Designing a minibinder against a DUF7683 domain-containing protein

The surface our binder covers on this DUF7683 domain-containing protein is a group of strands and their neighboring loops, rich in acidic side chains, with hydrophobic ones among them. All the structures here are computed, and every verdict on binding is a prediction drawn from a modeled interface, with nothing measured.

Here is the target: MKYIIEVFEKESELVVFEVNLPEGSDSQLAQIMGWSVPQRGDEGYDLTTSQAAAIEALAGKQFYDSNHVFQLTCNVD

And here is the starting binder, a helical protein of 86 residues: GEDEDESFQRAKRLFLSILDRGDPTESFFRKRLRFKKYFQKLSGLSKDEIDEALEELEEIVEEAENDEDYEDAEEAFDEIFERVLQ

Predicted structure:
Amino acid sequence: MKYIIEVFEKESELVVFEVNLPEGSDSQLAQIMGWSVPQRGDEGYDLTTSQAAAIEALAGKQFYDSNHVFQLTCNVD
Amino acid sequence: GEDEDESFQRAKRLFLSILDRGDPTESFFRKRLRFKKYFQKLSGLSKDEIDEALEELEEIVEEAENDEDYEDAEEAFDEIFERVLQ
């Protein structure tokens, strides 16, 4: 499973940036997101501020700001 | 190119997974940004052209009620993408 943070412009809803999360992040993301079931690879989740901060720590990269829309997507390899 | 072909296949798989859900209309709404991303990566379309393509897909999802409709929906999806990519 590949996990990506997708960053969108608020007005156009067009994607402007993507962050690939580390391989093997499944357990950490399940804890951060509160998932009780395996992901299918078609999901897109909106992030709370606290979820975004935890994912920034996981990725080792800051991406969050209040001027964009953020989704965590699950993608089949 | 190959990147476009991969994006088409991912978008198609996503669309077909929506038709298998118990509430396809709600599932489509929740995944609309993923479709916008795929359309954006596939073409030089404007925001308005991408939004029009999503409206066409939404209508297909809303009208699909049975397995026969789902087969027609897959064909319609292919036709929309072929037109968008021209």
């Amino acid at each position: 499973m590949k996990y990506i943070i997708e960053v969108f412009e608020k007005e156009s809803e067009l994607v402007v940036f993507e962050v690939n999360l580390p391989e093997g992040s499944d357990s950490q993301l399940a804890q951060i997101m509160g998932w009780s079931v395996p992901q299918r690879g078609d999901e897109g989740y909106d992030l709370t501020t606290s979820q975004a901060a935890a994912i920034e720590a996981l990725a080792g990269k800051q991406f969050y700001d209040s001027n964009h829309v953020f989704q965590l997507t699950c993608n089949v390899d | 190119g190959e990147d476009e072909d991969e994006s088409f296949q991912r978008a198609k798989r996503l669309f077909l997974s929506i038709l298998d859900r118990g509430d396809p209309t709600e599932s489509f709404f929740r995944k609309r940004l993923r479709f916008k991303k795929y359309f954006q990566k596939l073409s030089g379309l404007s925001k308005d052209e991408i939004d029009e393509a999503l409206e066409e897909l939404e209508e297909i999802v809303e009208e699909a009620e049975n397995d026969e409709d789902y087969e027609d929906a897959e064909e319609a999806f292919d036709e929309i993408f072929e037109r968008v990519l021209q």

At the outset, the binder's first helix lies by the target's Asp42 and Val76, while its second runs across the target's Phe8, Glu13, Val15 and Glu18. Edits always refer to the binder. We compare each candidate with the parent, the best design so far.

Does Leu14Met + Lys36Arg + Lys37Leu leave the target bound more firmly than the parent does? No, far less firmly, the prediction says. In the parent, Leu14 rests on the target's Asp42, Lys36 pairs with the target's Glu13, and Lys37 forms salt bridges to the target's Glu6 and Glu18. The candidate has no reliable pose. Removing the positive charge between those glutamates is a plausible cause, though the edits cannot be separated.

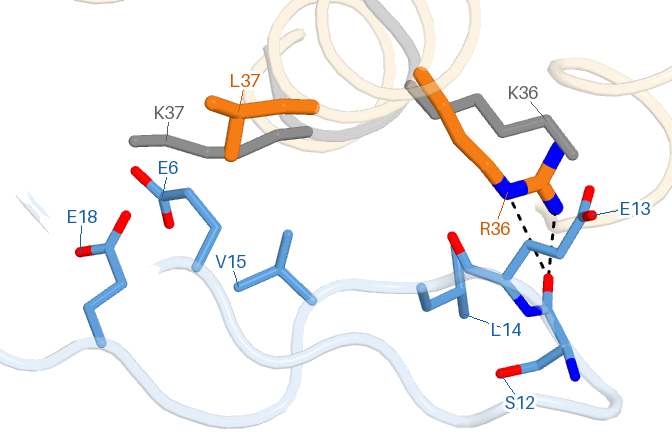
Lys37Leu and Lys36Arg near the target's Glu6, Glu13 and Glu18, with old side chains gray, new ones orange and target residues blue. In every panel, a dashed line is a polar contact in that particular model; the text goes by what most predictions agree on, which may be fewer bonds.

Is Leu14Val + Ser17Leu + Lys31Asn bad news for binding? No, good news: predicted binding rises. Val14 still touches the target's Asp42. Leu17 gives up serine's hydrogen bond to that aspartate, but lies against it and the target's Arg40, with its own backbone hydrogen bonding to the arginine. Asn31 bonds to the backbone of the target's Asp42, where lysine only made contact. Some bonds elsewhere go, but a closer fit around this loop may outweigh them. This becomes the parent.

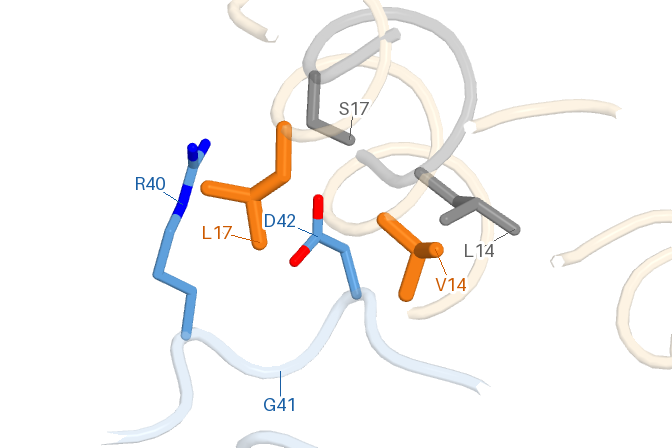
Ser17Leu and Leu14Val beside the target's Arg40, Gly41 and Asp42.

Would Leu33Val + Arg34Ile + Gln40Leu help or hurt the interaction? Hurt, and badly, in the model. The parent's Leu33 sits against the target's Phe8, Glu13 and Gln71. Its Arg34 hydrogen bonds to the target's Asn75 and the backbone of Glu43 and Cys74, and its Gln40 to the backbone of the target's Val15. Hydrocarbon side chains cannot make such bonds, which may be why no convincing complex emerges.

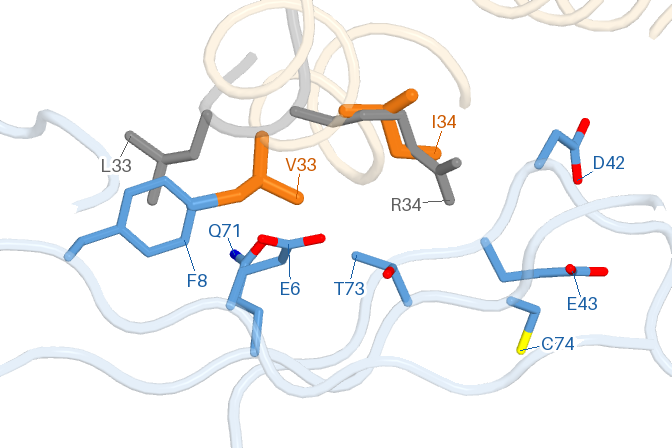
Arg34Ile and Leu33Val near the target's Phe8, Glu43, Gln71 and Cys74.

How does Leu17Lys + Asp20Pro + Gln40Val affect the thermodynamic favorability of binding? It is predicted to stay about the same. Lys17 keeps the backbone bond to the target's Arg40 and adds one to that residue's own backbone. Pro20 loses aspartate's salt bridge to the same arginine, and Val40 touches the target's Leu14 but no longer bonds to its Val15. The lost bonds may be dispensable, or offset by the gain. We keep the parent.

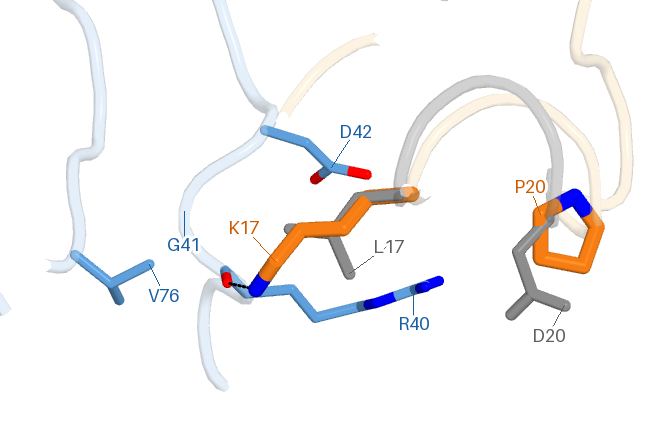
Leu17Lys and Asp20Pro by the target's Arg40, Gly41 and Asp42.

Does binding get worse or better with Leu33Asn + Lys37Met + Gln40Tyr? Much worse, most likely, and the model cannot settle on a pose. Asparagine puts a polar group where leucine met the target's Phe8, methionine has no charge for the target's Glu6 and Glu18, and tyrosine brings bulk beside the target's Leu14 and Val15. Any of these could contribute.

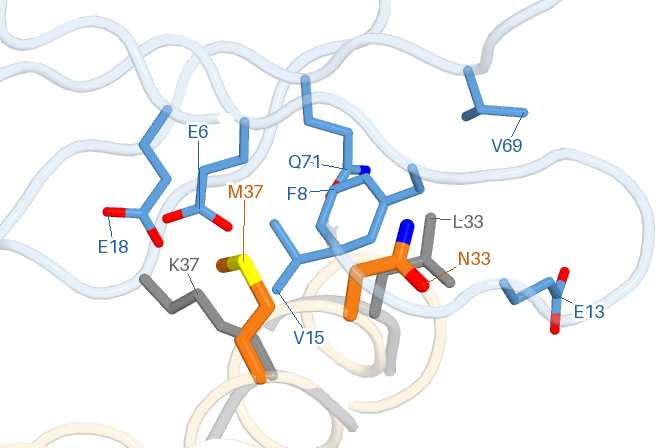
Lys37Met and Leu33Asn near the target's Glu6, Phe8 and Glu18, with the candidate laid onto the parent's pose.

Will Arg10Lys + Leu17Asp hold the target more firmly? No, about as firmly, by prediction. Arg10 only grazes the target's Asp77, and Lys10 finds no lasting partner. Asp17 loses leucine's contacts with the target's Arg40 and puts a negative charge beside the target's Asp42. We might expect a penalty, and the contacts do not explain its absence. The parent stays.

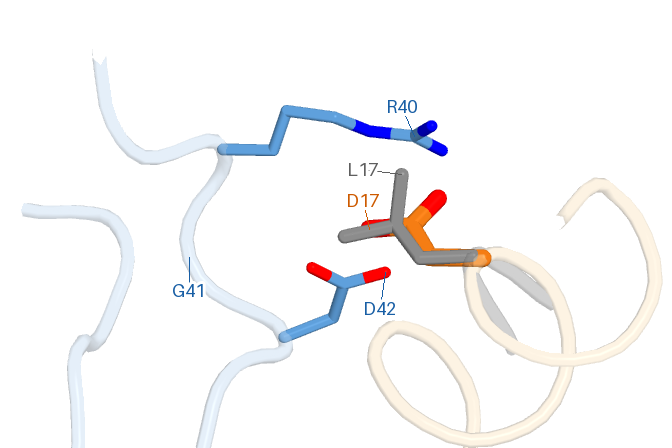
Leu17Asp next to the target's Arg40, Gly41 and Asp42.

Should we take Arg30Asn + Ala64Phe as bad news? No, computed binding improves. Binder position 30 bonds to the target's Gln71 through its backbone with either side chain, and position 64, in a loop, has no steady contact before or after. The contacts leave the gain unexplained, but both edits carry forward.

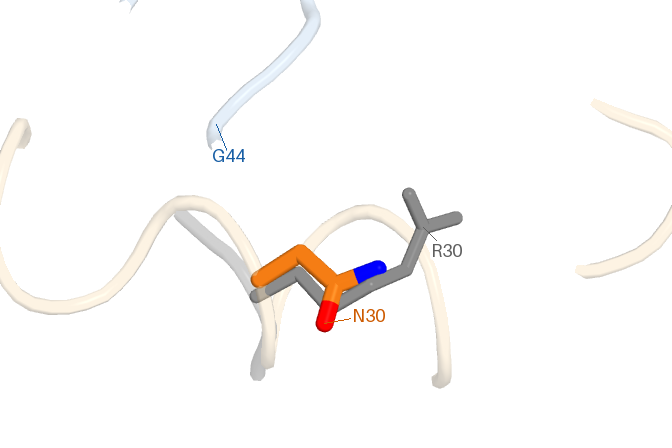
Arg30Asn with the target's Gly44.

Does Asp3Ser + Arg13Ile + Lys47Ala help or hurt? It helps, according to the model. Binder position 3 stays off the interface, and Ile13, like the arginine, just brushes the target's Val76. Ala47 only skims the target's Ser12 and Leu14, where lysine pressed on the serine. Meanwhile the binder's Arg10 regains a bond to the backbone of the target's Val76. Trimming long side chains at the rim may let the binder settle better. This is our new parent.

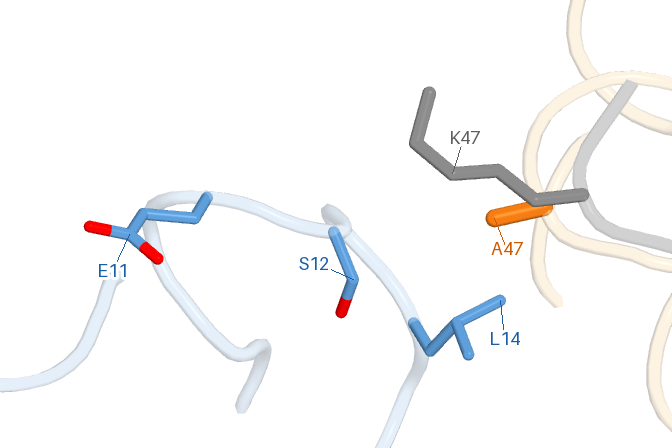
Lys47Ala near the target's Glu11, Ser12 and Leu14.

What happens to the favorability of binding with Leu17Trp + Arg21Met? The predicted value drops sharply. Trp17 still lies on the target's Arg40 and Asp42, but without leucine's backbone bond. The parent's Arg21 forms salt bridges to the target's Asp42 and Glu43, whereas Met21 holds on to nothing. Leaving those acids without that partner seems costly, though the large indole ring may share the blame.

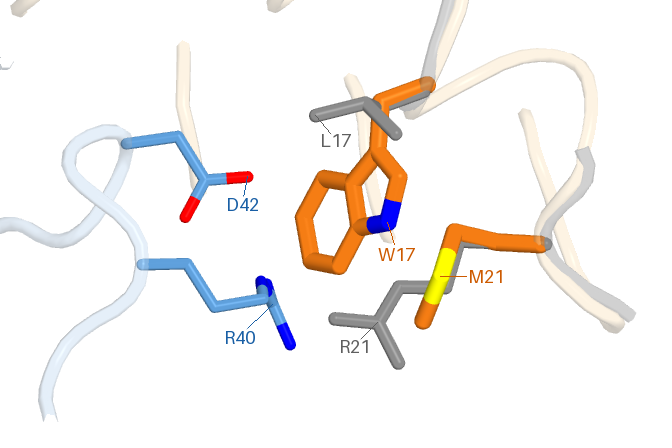
Leu17Trp and Arg21Met by the target's Arg40 and Asp42, with the old binder laid onto the new pose.

Is binding worse or better with Leu17Gln + Leu33Gln + Lys37Val? Far worse is the expectation, with no trustworthy pose to inspect. Binder position 17 has already accepted polar residues, so suspicion falls more on the other edits, which take the leucine from the target's Phe8 and the positive charge from its Glu6 and Glu18.

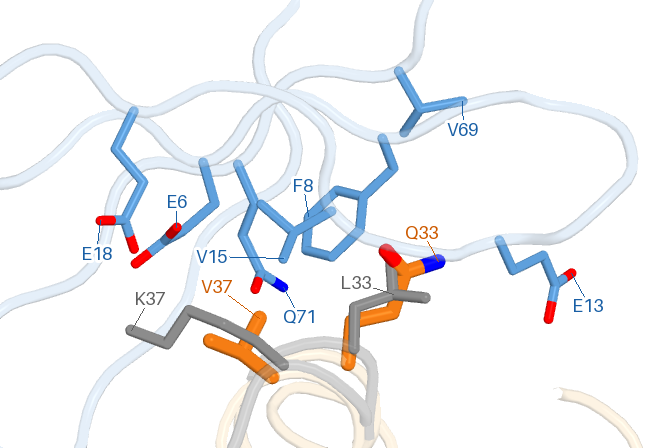
Lys37Val and Leu33Gln near the target's Glu6, Phe8 and Glu18.

Does Phe29Arg + Leu54Ala give a firmer hold than the parent has? Yes, the modeled hold is firmer. Neither position, in the binder's second and third helices, touches the target steadily before or after, and the binder's Arg32 even loses its salt bridge to the target's Glu13. An effect on how the helices sit together is conceivable, but the contacts offer no answer. We adopt both edits.

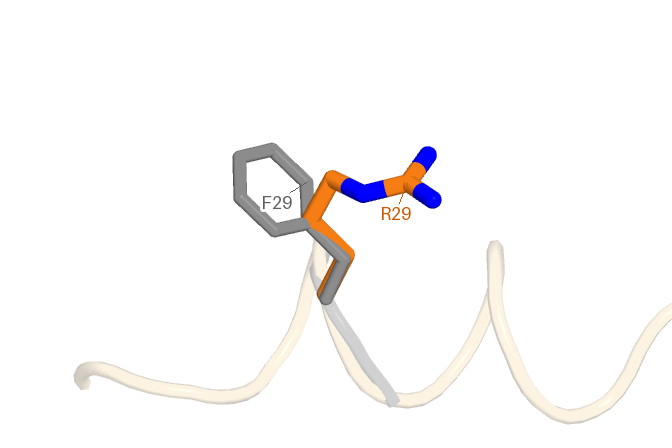
Phe29Arg, with no target residue close enough to be drawn.

Is Asp20Glu + Lys41Leu bad news, then? No, the prediction is neutral. Glu20 keeps the salt bridge that aspartate made to the target's Arg40. Leu41 drops lysine's bridge to the target's Glu18, perhaps affordably because the binder's Lys37 also serves that glutamate. The parent is unchanged.

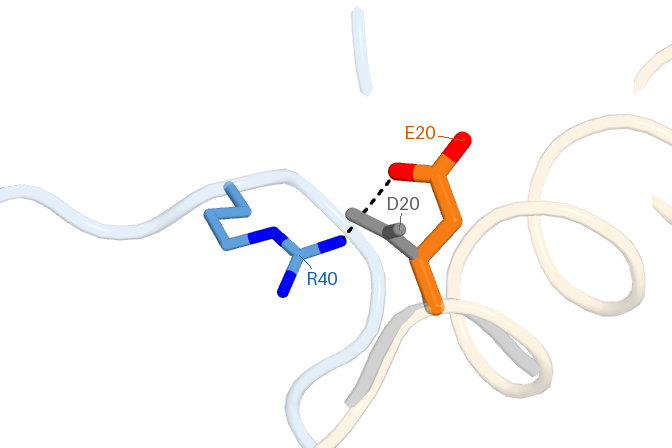
Asp20Glu with the target's Arg40.

Would Leu17Val + Ala47Arg help the interaction or hurt it? It is predicted to hurt a great deal. Val17 still touches the target's Arg40 and Asp42 but loses the backbone bond, although Asp17 lacked that too without evident harm. Arg47 leans on the target's Ser12, where alanine now rests on its Leu14, and the binder's Leu33 slips off the target's Gln71. A long side chain at 47 may nudge the binder out of place, but valine is not cleared.

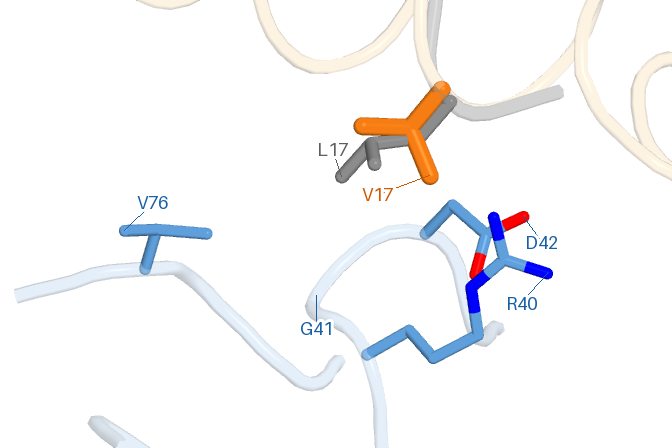
Leu17Val near the target's Arg40, Asp42 and Val76.

How does the favorability of binding respond to Ser27Val + Lys41Leu + Val84Leu? It is essentially unaffected in the calculation. Binder position 27 hardly reaches the target's Asp42 either way, and position 84, in the fourth helix, stays clear of the interface. Leu41 again gives up the bridge to the target's Glu18, which strengthens the case that it is optional. We stay with the parent.

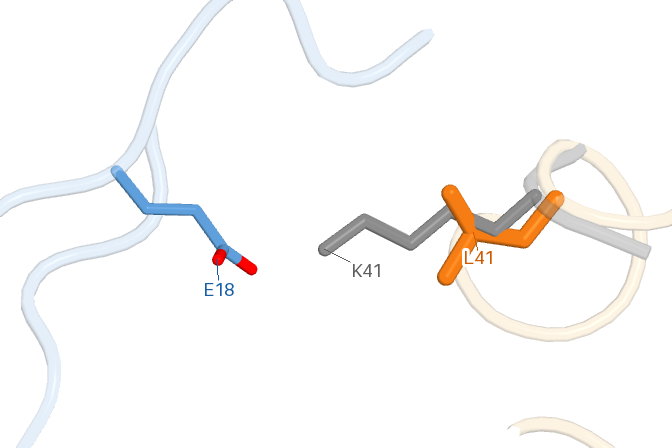
Lys41Leu with the target's Glu18.

Worse or better with Arg21Glu + Arg34Leu + Gln40Asn? Most likely far worse. Glu21 gains a salt bridge to the target's Arg40, but loses arginine's bridges to the target's Asp42 and Glu43 and sits near the like charge of that aspartate. Leu34 makes only faint contact where arginine bonded to the target's Asn75 and the backbone of Gly41, Glu43 and Cys74. The shorter Asn40 loses the bond to the target's Val15. Since Val40 did so harmlessly, the missing arginines are the likelier cause.

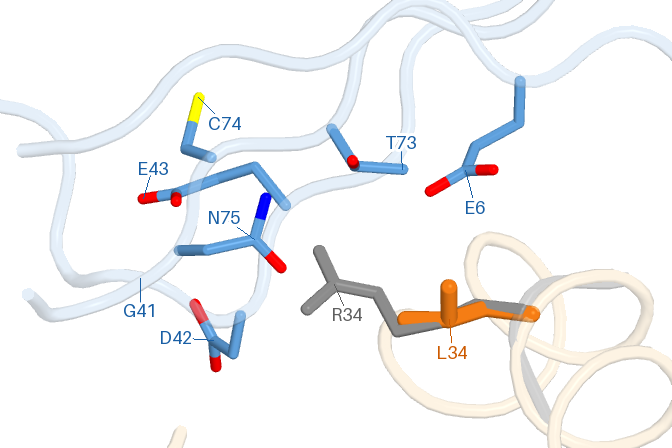
Arg34Leu near the target's Gly41, Glu43, Cys74 and Asn75.

Does Val14Gln + Asp20Glu + Leu33Tyr leave the target more firmly bound? No, much less firmly, as modeled. Gln14 trades contact with the target's Asp42 for a hydrogen bond to its Asn75, and Glu20 keeps the bridge to the target's Arg40. Tyr33 retains leucine's partners, reaches the target's Val69 and hydrogen bonds to its Glu13, while the binder's Arg34 loses its bond to the target's Gly41. These new contacts do not explain a loss; perhaps the larger residues disturb the fit.

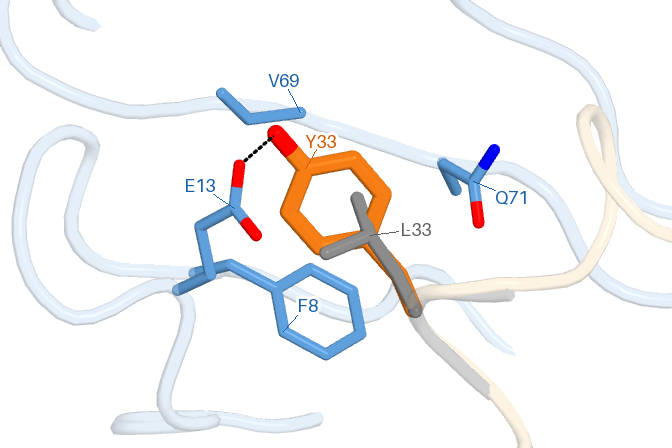
Leu33Tyr among the target's Phe8, Glu13, Val69 and Gln71.

The best design overall carries Asp3Ser + Arg13Ile + Leu14Val + Ser17Leu + Phe29Arg + Arg30Asn + Lys31Asn + Lys47Ala + Leu54Ala + Ala64Phe. It has a confidently modeled interface and is predicted to bind far better than the start.

Its sequence is: GESEDESFQRAKIVFLLILDRGDPTESFRNNRLRFKKYFQKLSGLSADEIDEAAEELEEIVEEFENDEDYEDAEEAFDEIFERVLQ

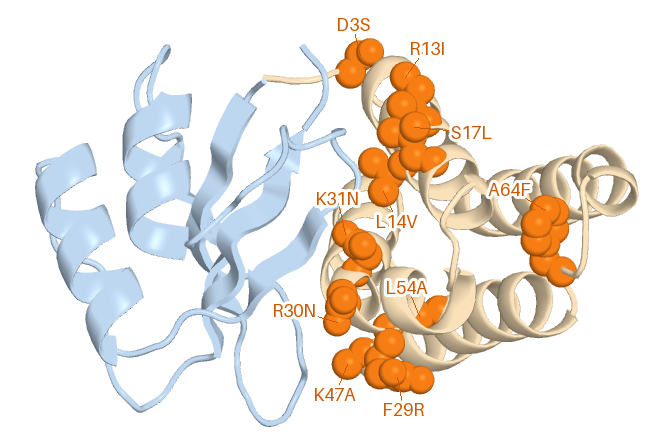
The final complex, with the target pale blue, the binder pale orange and the side chains that differ from the start as orange spheres.

So what does this target want? The predictions favor a second helix with Leu33 against the target's Phe8, Arg34 bonding to the target's backbone and Asn75, and Lys37 between the target's Glu6 and Glu18, joined by Arg21 facing the target's Asp42 and Glu43. Every candidate that replaces one of these is predicted to be far worse, though always alongside other edits.

Around the target's Arg40 and Asp42, the predictions favor the combination of Val14, Leu17 and Asn31, with lysine or aspartate also tolerated at 17. They lean toward a small residue at binder position 47 and allow some freedom at 20, 40 and 41. The predictions argue against stripping positive charge from 21, 34 or 37, against smaller, polar or bulkier substitutes for Leu33, and against assuming that an added contact will improve predicted binding.